# Substitutions at the interface of a nanobody designed against FRMPD2

The target is human FERM and PDZ domain-containing protein 2 (FRMPD2): RDLCVVLLNGQHLEVKCDVESTVGAVFNAVTSFANLEELTYFGLAYMKSKEFFFLDSETRLCKIAPEGWREQPQKTSMNTFTLFLRIKFFVSHYGLLQHSLTRHQFYLQLRKDILEERLYCNEEILLQLGVLALQAEFGNYPKEQVESKPYFHVEDYIPASLIERMTALRVQVEVSEMHRLSSALWGEDAELKFLRVTQQLPEYGVLVHQVFSEKRRPEEEMALGICAKGVIVYEVKNNSRIAMLRFQWRETGKISTYQKKFTITSSVTGKKHTFVTDSAKTSKYLLDLCSAQHGFNAQMG

The starting nanobody, numbered sequentially rather than by an antibody scheme, is: AVQLQASGGGFVQPGGSLRLSCAASGFTFSDSQMGWFRQAPGKEREFVSAISWSGDSTYYADSVKGRFTISRDNSKNTVYLQMNSLRAEDTATYYCAKETGYDARTGTYRFDYWGQGTQVTVSS

A model of the two together, with the target as the first chain:
Amino acid sequence: RDLCVVLLNGQHLEVKCDVESTVGAVFNAVTSFANLEELTYFGLAYMKSKEFFFLDSETRLCKIAPEGWREQPQKTSMNTFTLFLRIKFFVSHYGLLQHSLTRHQFYLQLRKDILEERLYCNEEILLQLGVLALQAEFGNYPKEQVESKPYFHVEDYIPASLIERMTALRVQVEVSEMHRLSSALWGEDAELKFLRVTQQLPEYGVLVHQVFSEKRRPEEEMALGICAKGVIVYEVKNNSRIAMLRFQWRETGKISTYQKKFTITSSVTGKKHTFVTDSAKTSKYLLDLCSAQHGFNAQMG
Amino acid sequence: AVQLQASGGGFVQPGGSLRLSCAASGFTFSDSQMGWFRQAPGKEREFVSAISWSGDSTYYADSVKGRFTISRDNSKNTVYLQMNSLRAEDTATYYCAKETGYDARTGTYRFDYWGQGTQVTVSS
Repeated sequence: RDLCVVLLNGQHLEVKCDVESTVGAVFNAVTSFANLEELTYFGLAYMKSKEFFFLDSETRLCKIAPEGWREQPQKTSMNTFTLFLRIKFFVSHYGLLQHSLTRHQFYLQLRKDILEERLYCNEEILLQLGVLALQAEFGNYPKEQVESKPYFHVEDYIPASLIERMTALRVQVEVSEMHRLSSALWGEDAELKFLRVTQQLPEYGVLVHQVFSEKRRPEEEMALGICAKGVIVYEVKNNSRIAMLRFQWRETGKISTYQKKFTITSSVTGKKHTFVTDSAKTSKYLLDLCSAQHGFNAQMG
Repeated sequence: AVQLQASGGGFVQPGGSLRLSCAASGFTFSDSQMGWFRQAPGKEREFVSAISWSGDSTYYADSVKGRFTISRDNSKNTVYLQMNSLRAEDTATYYCAKETGYDARTGTYRFDYWGQGTQVTVSS
């Protein structure tokens, strides 16, 4: 059987596996192919509704594969099985990463998350990050550049929502001018500065999942952000999220689930906060993700 | 009310095998993570094994890994513990339990509902 694993550099890797193969077996094959040695930060995920859900290594592929994948070994567009190699655990400082290839993977994911608007920051920082990515690929501003001729596509460096607000022309002009005035950086040095900027963002390393308010109509969208530092509760309006509550792990007591409900209890106030998910499986997943992120935080300590 | 009835314990010689069963009622079994714990005389209750609601993920204490296998049958509302290569230190009362959450203060999963235990004695 074949499945496709999307790597952070955009490469689509075809992985041959048995029907009884586990996620762990695929993970080992993929990370060996990519020559990754610091494996504890990574996992395989599937995508549902534009969200990534990480898989346990012992999960059998046949349990999560699309319908028909097991019965029809020949690949078709209707039964393609796709997983994603993603970073699950984000270190507080890139210097904790021992290998340059690992730091490069963090850069690739953070850049992709910025461009795909999974990781938000203000306009000034978005432009700065675009210039750093441009420097990572091209180095210094081209000395022989004709001012009226673009040397990069703005969509590759700046998120679509900012291009819409500023116009493509204004973005191109401002990014080019910032690139021209920037100090000499190229390759890994530019990537490290990109990492330095992104690791300071409030949403750095936050895994965001849609939930709904228990006390309001089901259409009232909220989100939970789960990360090494704790849990963030967001209200979602007009495709934007606003942090309403923050729980550091030391301020968190019990986390419990019941059917589609997910409840966090403050250890400071004793107050319970309950959210509704799309399924009991999702509620349990969020509880397990909290356990994993809390455990990772203790290890970084 | 949540009810968990463990059975299948007994006396066995070292190297022997036993299969424990736990019949569950009073909750939606197919939505719940289940676990096994054990308590030897004079010791605190310790984690043995857990299984996800679907059975896709299983967890084992280091002391039993490779010897014990947890499984479940959602059509019968039953969780099992197959115990092979039993040793004297496996002697304990074994409890099945239903997971209810995670306690961030201790960094542990919570199992708030417990069955009556079943005694396992491993003696030469």

All structures and binding outcomes described here are computational predictions, not measurements.

## CDR2 near target Glu58 and Lys63

The first trial, p.Asp56Ala, ranks lower than the starting design, which remains the parent, the best design so far. Binder Asp56 in CDR2 lies against target Lys63 and forms a salt bridge with it. Alanine cannot pair with that charge, which may explain why the variant has no reliable binding pose.

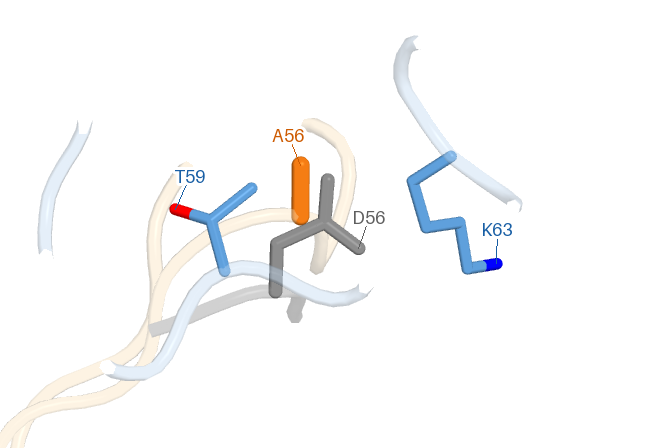
The p.Asp56Ala substitution, with the old side chain in gray, the new one in orange, and target Thr59 and Lys63 in blue. These views use one predicted model apiece and draw its polar contacts as dashes; the text goes by what most predictions agree on, which may be fewer bonds.

Serine at the same position, p.Asp56Ser, is predicted to weaken binding. The nanobody's placement is again uncertain, suggesting that a neutral hydroxyl is a poor replacement for the carboxylate facing target Lys63.

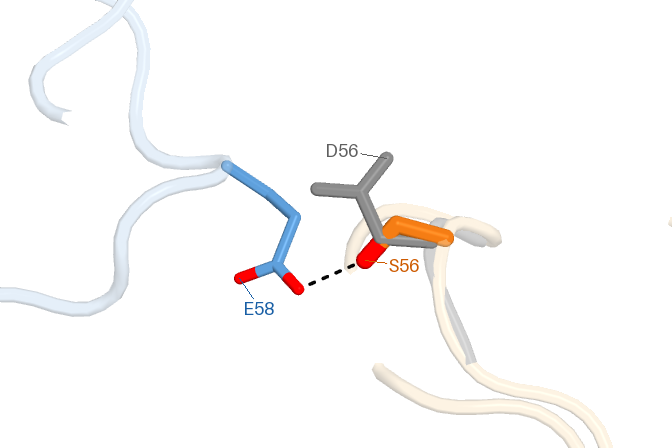
The p.Asp56Ser substitution with target Glu58, the parent overlaid on the new pose.

With p.Asp56Tyr, the predicted loss is large. No dependable pose emerges; plausibly, the bulky ring adds a steric cost to the loss of the salt bridge.

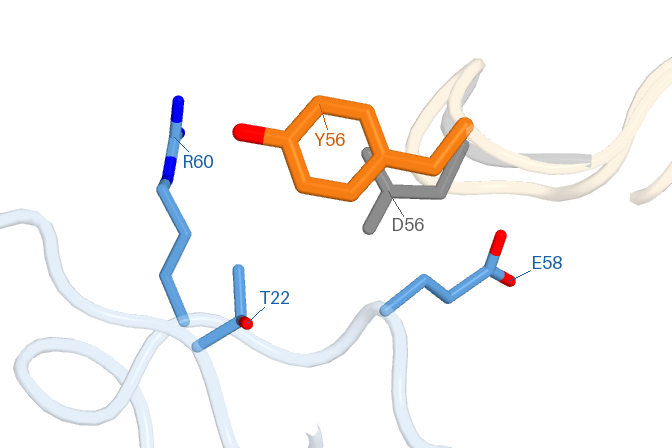
The p.Asp56Tyr substitution with target Thr22, Glu58 and Arg60, the parent overlaid on the new pose.

The substitution p.Asp56Gly ranks higher and becomes the parent. Glycine also gives up the salt bridge and only grazes target Glu58, but binder Trp53 now rests against target Lys63, and binder Ser57 gains a hydrogen bond to target Glu58. Since alanine and serine both rank lower, smallness alone is an unlikely explanation. Glycine's backbone freedom may instead let its neighbours settle against the target.

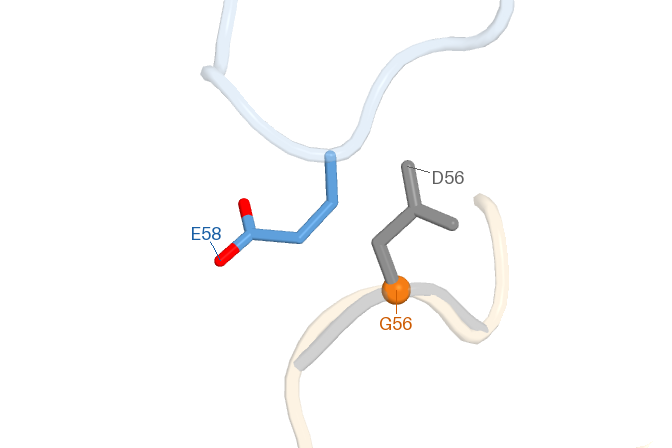
The p.Asp56Gly substitution with target Glu58, the previous parent overlaid on the new pose.

## CDR3 along the target strand

In CDR3, p.Ala104Gln is expected to reduce affinity sharply. The parent's Ala104 sits against target Thr252 and shares a main-chain hydrogen bond with target Gly253, whereas the variant cannot be placed with confidence. A longer, polar side chain may be hard to bury here without hydrogen-bonding partners.

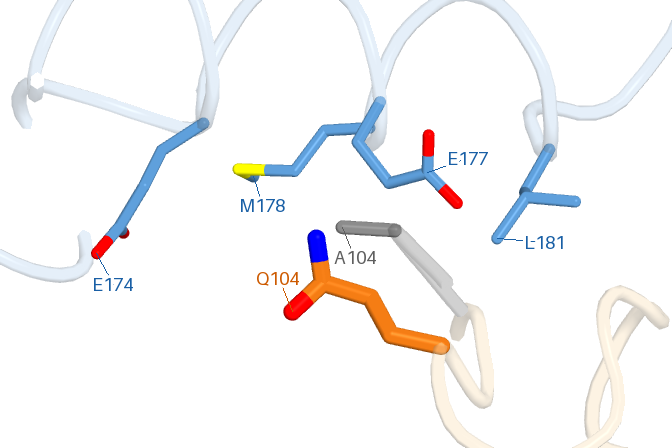
The p.Ala104Gln substitution with target Glu174, Glu177, Met178 and Leu181, the parent overlaid on the new pose.

The adjacent substitution p.Asp103Phe ranks far lower than the parent. Binder Asp103 makes only glancing contact with target Gly253 and Lys254, so its contacts do not explain why the pose becomes unreliable. Aspartate often stabilizes turns and might help to shape this loop.

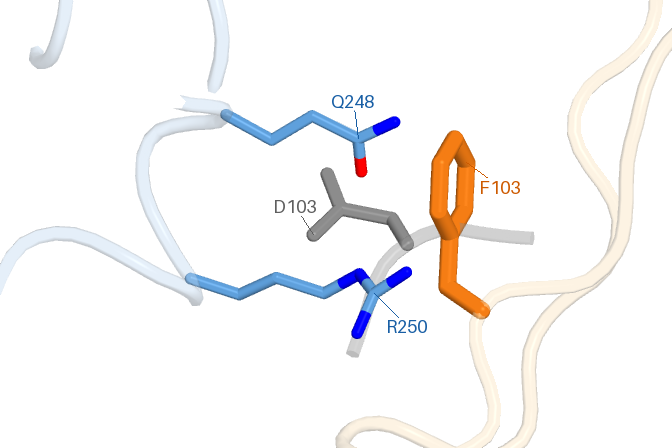
The p.Asp103Phe substitution with target Gln248 and Arg250, the parent overlaid on the new pose.

The modelled interface improves with p.Arg110Phe, which is carried forward. Binder Arg110 lies against target Lys254, bringing like charges together; phenylalanine keeps the contact and presumably relieves the repulsion. Binder Asp103 gains contact with target Lys254, and binder Arg105 with target Ser267. Meanwhile, binder Trp53 trades target Lys63 for target Asp56, and binder Tyr102 loses its packing against target Ile255.

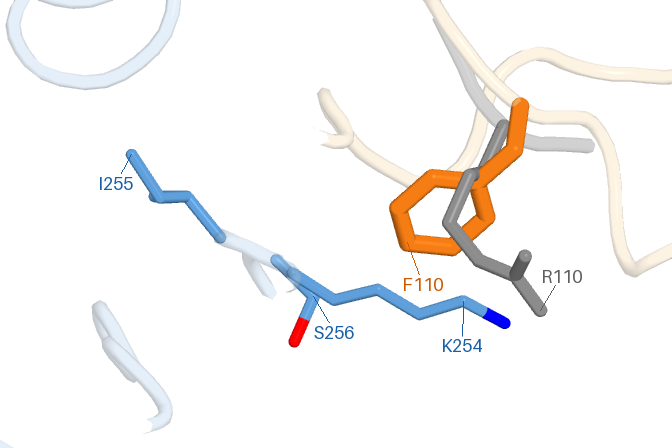
The p.Arg110Phe substitution with target Lys254, Ile255 and Ser256.

## CDR3 together with CDR1 and CDR2

Combining p.Ser32His with p.Gly101Ala leaves the ranking about the same, and the parent is retained. In CDR1, binder His32 reaches target Lys284, where serine has no consistent contact. Binder Ala101 fits against target Lys254 and Ser256, whereas glycine only brushes the surface. Hydrogen bonds involving the backbone appear between binder Asp31 and target Lys284, and between binder Ala104 and target His294, while binder Asp103 loses its packing with target Lys254. The added contacts bring no clear predicted benefit.

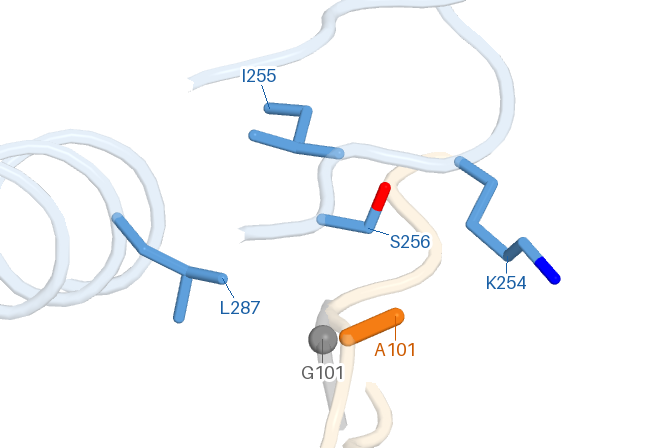
The p.Gly101Ala substitution with target Lys254, Ile255, Ser256 and Leu287.

The trial joining p.Ser52Leu, p.Gly101Glu and p.Tyr102His gives a large predicted loss. In the parent, Ser52 and Gly101 touch the target only lightly, but Tyr102 pairs its backbone with target Ile255, lies against target Leu287, Ser291 and His294, and hydrogen-bonds to that histidine. The variant has no trustworthy pose. Replacing the tyrosine is a plausible cause, although added bulk at binder position 52 or charge at 101 could also be responsible.

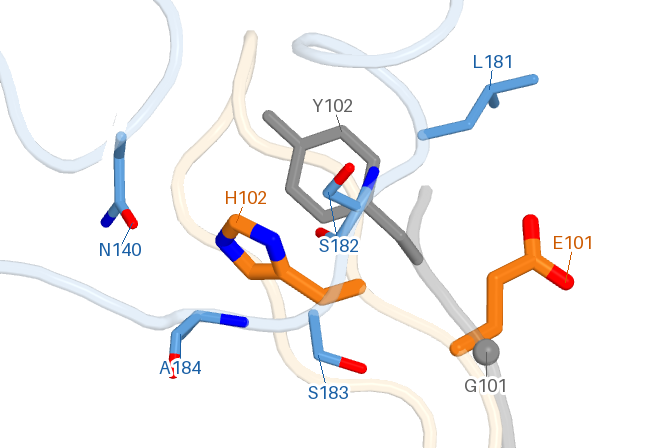
The p.Tyr102His and p.Gly101Glu substitutions with target Asn140 and Leu181 to Ala184, the parent overlaid on the new pose.

Together, p.Ser32Phe, p.Gly56Tyr and p.Tyr102Gln are predicted to weaken binding greatly. This variant also lacks a well-defined pose. It removes the binder ring that meets the target helix at Leu287 to His294, and installs a tyrosine at binder position 56, already unfavorable alone. Both are suspects, but the effects of the three substitutions cannot be separated.

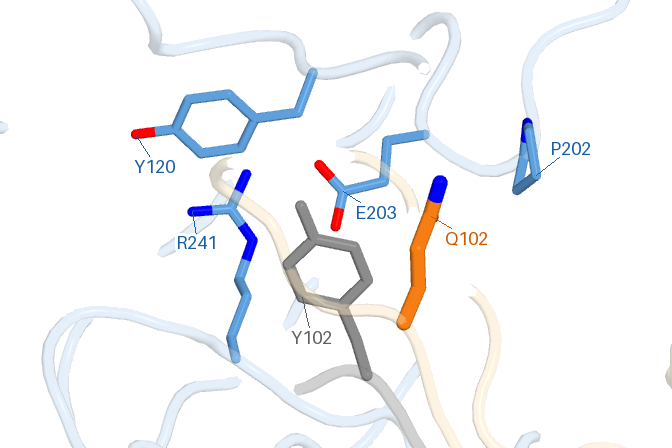
The p.Tyr102Gln substitution with target Tyr120, Pro202, Glu203 and Arg241, the parent overlaid on the new pose.

The combination of p.Ser32Tyr, p.Ala104Phe and p.Arg105Glu gives a large predicted gain and becomes the parent. Binder Phe104 keeps the main-chain bond to target Gly253 and spreads across target Trp249, Thr252 to Ile255, and His294, apparently filling space that alanine leaves empty. Binder Tyr32 and Glu99 both gain packing against target Lys284. Binder Glu105 only skims target Gly253, giving up arginine's contact with target Ser267, and binder Asp103 loosens from target Lys254. The contacts point to Phe104 as a major contributor, though this trial does not isolate it.

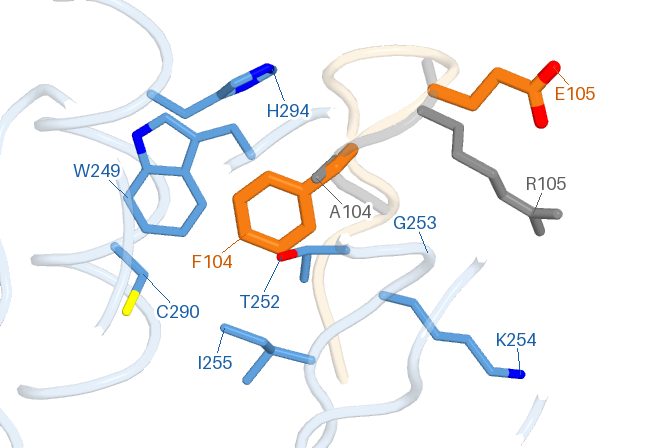
The p.Ala104Phe and p.Arg105Glu substitutions with target Trp249, Thr252 to Ile255, Cys290 and His294.

## CDR3 between the target strand and helices

With p.Glu99Gln, p.Phe104Arg and p.Tyr113Leu, the modelled interface deteriorates severely. Glutamine cannot keep binder Glu99's salt bridge to target Lys284, although it removes a like charge near target Asp288. Arginine brings a charge to the site beside target Trp249, Lys254 and Ile255. Either could explain the absence of a reliable pose, and binder Tyr113, despite having no regular target contact, might matter indirectly.

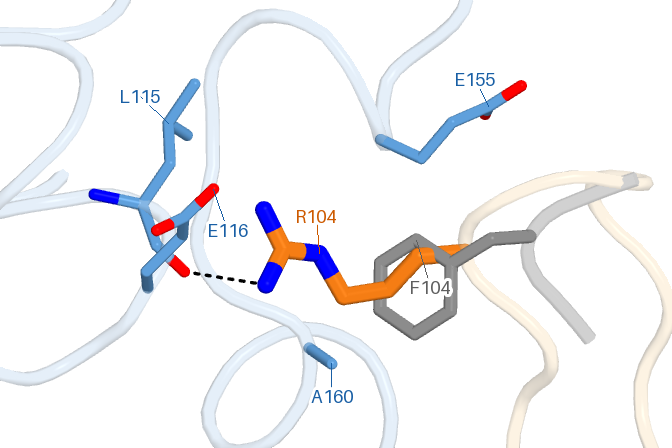
The p.Phe104Arg substitution with target Leu115, Glu116, Glu155 and Ala160, the parent overlaid on the new pose.

A variant carrying p.Thr100Leu, p.Asp103Glu and p.Tyr109His ranks lower. The parent's Tyr109 rests on target Leu287 and Ser291 and hydrogen-bonds to target Asp288 and Ser291; the shorter histidine scarcely reaches that serine. Binder Leu100 keeps the backbone bond to target Thr257 and adds contact with target Ser256, while binder Glu103 remains peripheral. Elsewhere in the binder, Asp31 and Tyr102 gain contacts, and Trp53 and Glu99 lose some. Losing Tyr109 is the likeliest cause, though it is not tested alone.

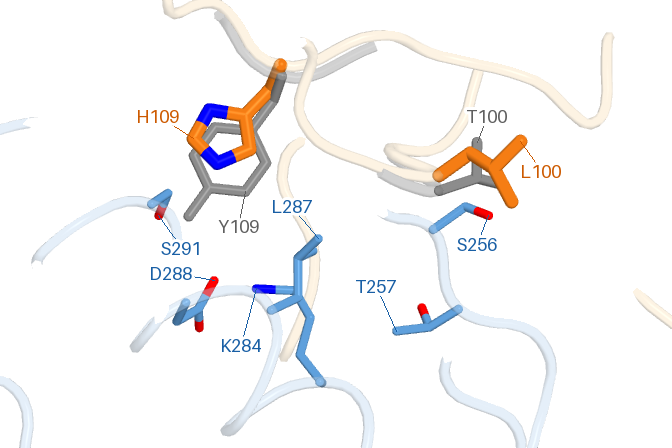
The p.Thr100Leu and p.Tyr109His substitutions with target Ser256, Thr257, Lys284, Leu287, Asp288 and Ser291.

Predicted binding is essentially unchanged by p.Phe104Met, and the parent stays. Methionine preserves the backbone bond and the ring's packing partners, except target Lys254, which binder Asp103 now engages. The salt bridge from binder Asp31 to target Lys281 is lost. The tie suggests that hydrophobic bulk matters more than aromaticity at binder position 104.

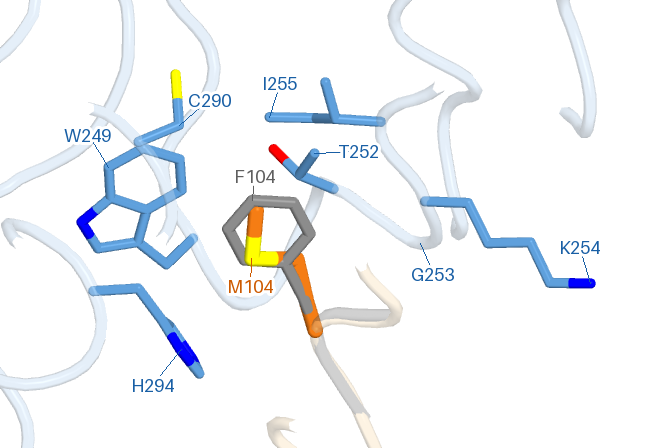
The p.Phe104Met substitution with target Trp249, Thr252 to Ile255, Cys290 and His294.

## The interface as a whole

The best design carries p.Ser32Tyr, p.Asp56Gly, p.Ala104Phe, p.Arg105Glu and p.Arg110Phe. It ranks far higher than the start, and its interface is predicted with confidence.

Its sequence is: AVQLQASGGGFVQPGGSLRLSCAASGFTFSDYQMGWFRQAPGKEREFVSAISWSGGSTYYADSVKGRFTISRDNSKNTVYLQMNSLRAEDTATYYCAKETGYDFETGTYFFDYWGQGTQVTVSS

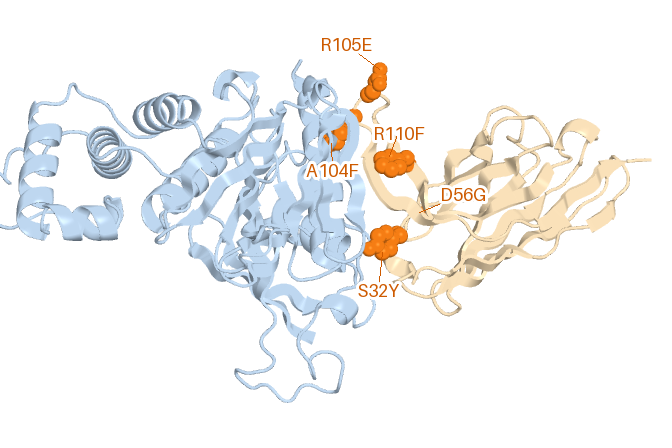
The final complex, with the target in pale blue, the binder in pale orange, and side chains that differ from the start as orange spheres.

The predictions favor a CDR3 whose backbone at positions 100, 102 and 104 pairs with target Thr257, Ile255 and Gly253, while binder Tyr102 and Tyr109 offer rings and hydrogen bonds to the neighbouring helix. Binder position 104 suits a large hydrophobic residue, phenylalanine or methionine, and position 110 an uncharged ring beside target Lys254. In the best model, binder Asp31 and Glu99 pair with target Lys281 and Lys284, with binder Tyr32 against the latter. In CDR2, glycine is preferred at 56, while binder Trp53 and Ser54 engage the target loop around Glu58.

The predictions disfavor alanine, serine or tyrosine at binder position 56, phenylalanine at 103, glutamine at 104 and arginine at 110. On the less direct evidence of combined substitutions, they also argue against arginine at 104 and against replacing binder Glu99, Tyr102 or Tyr109.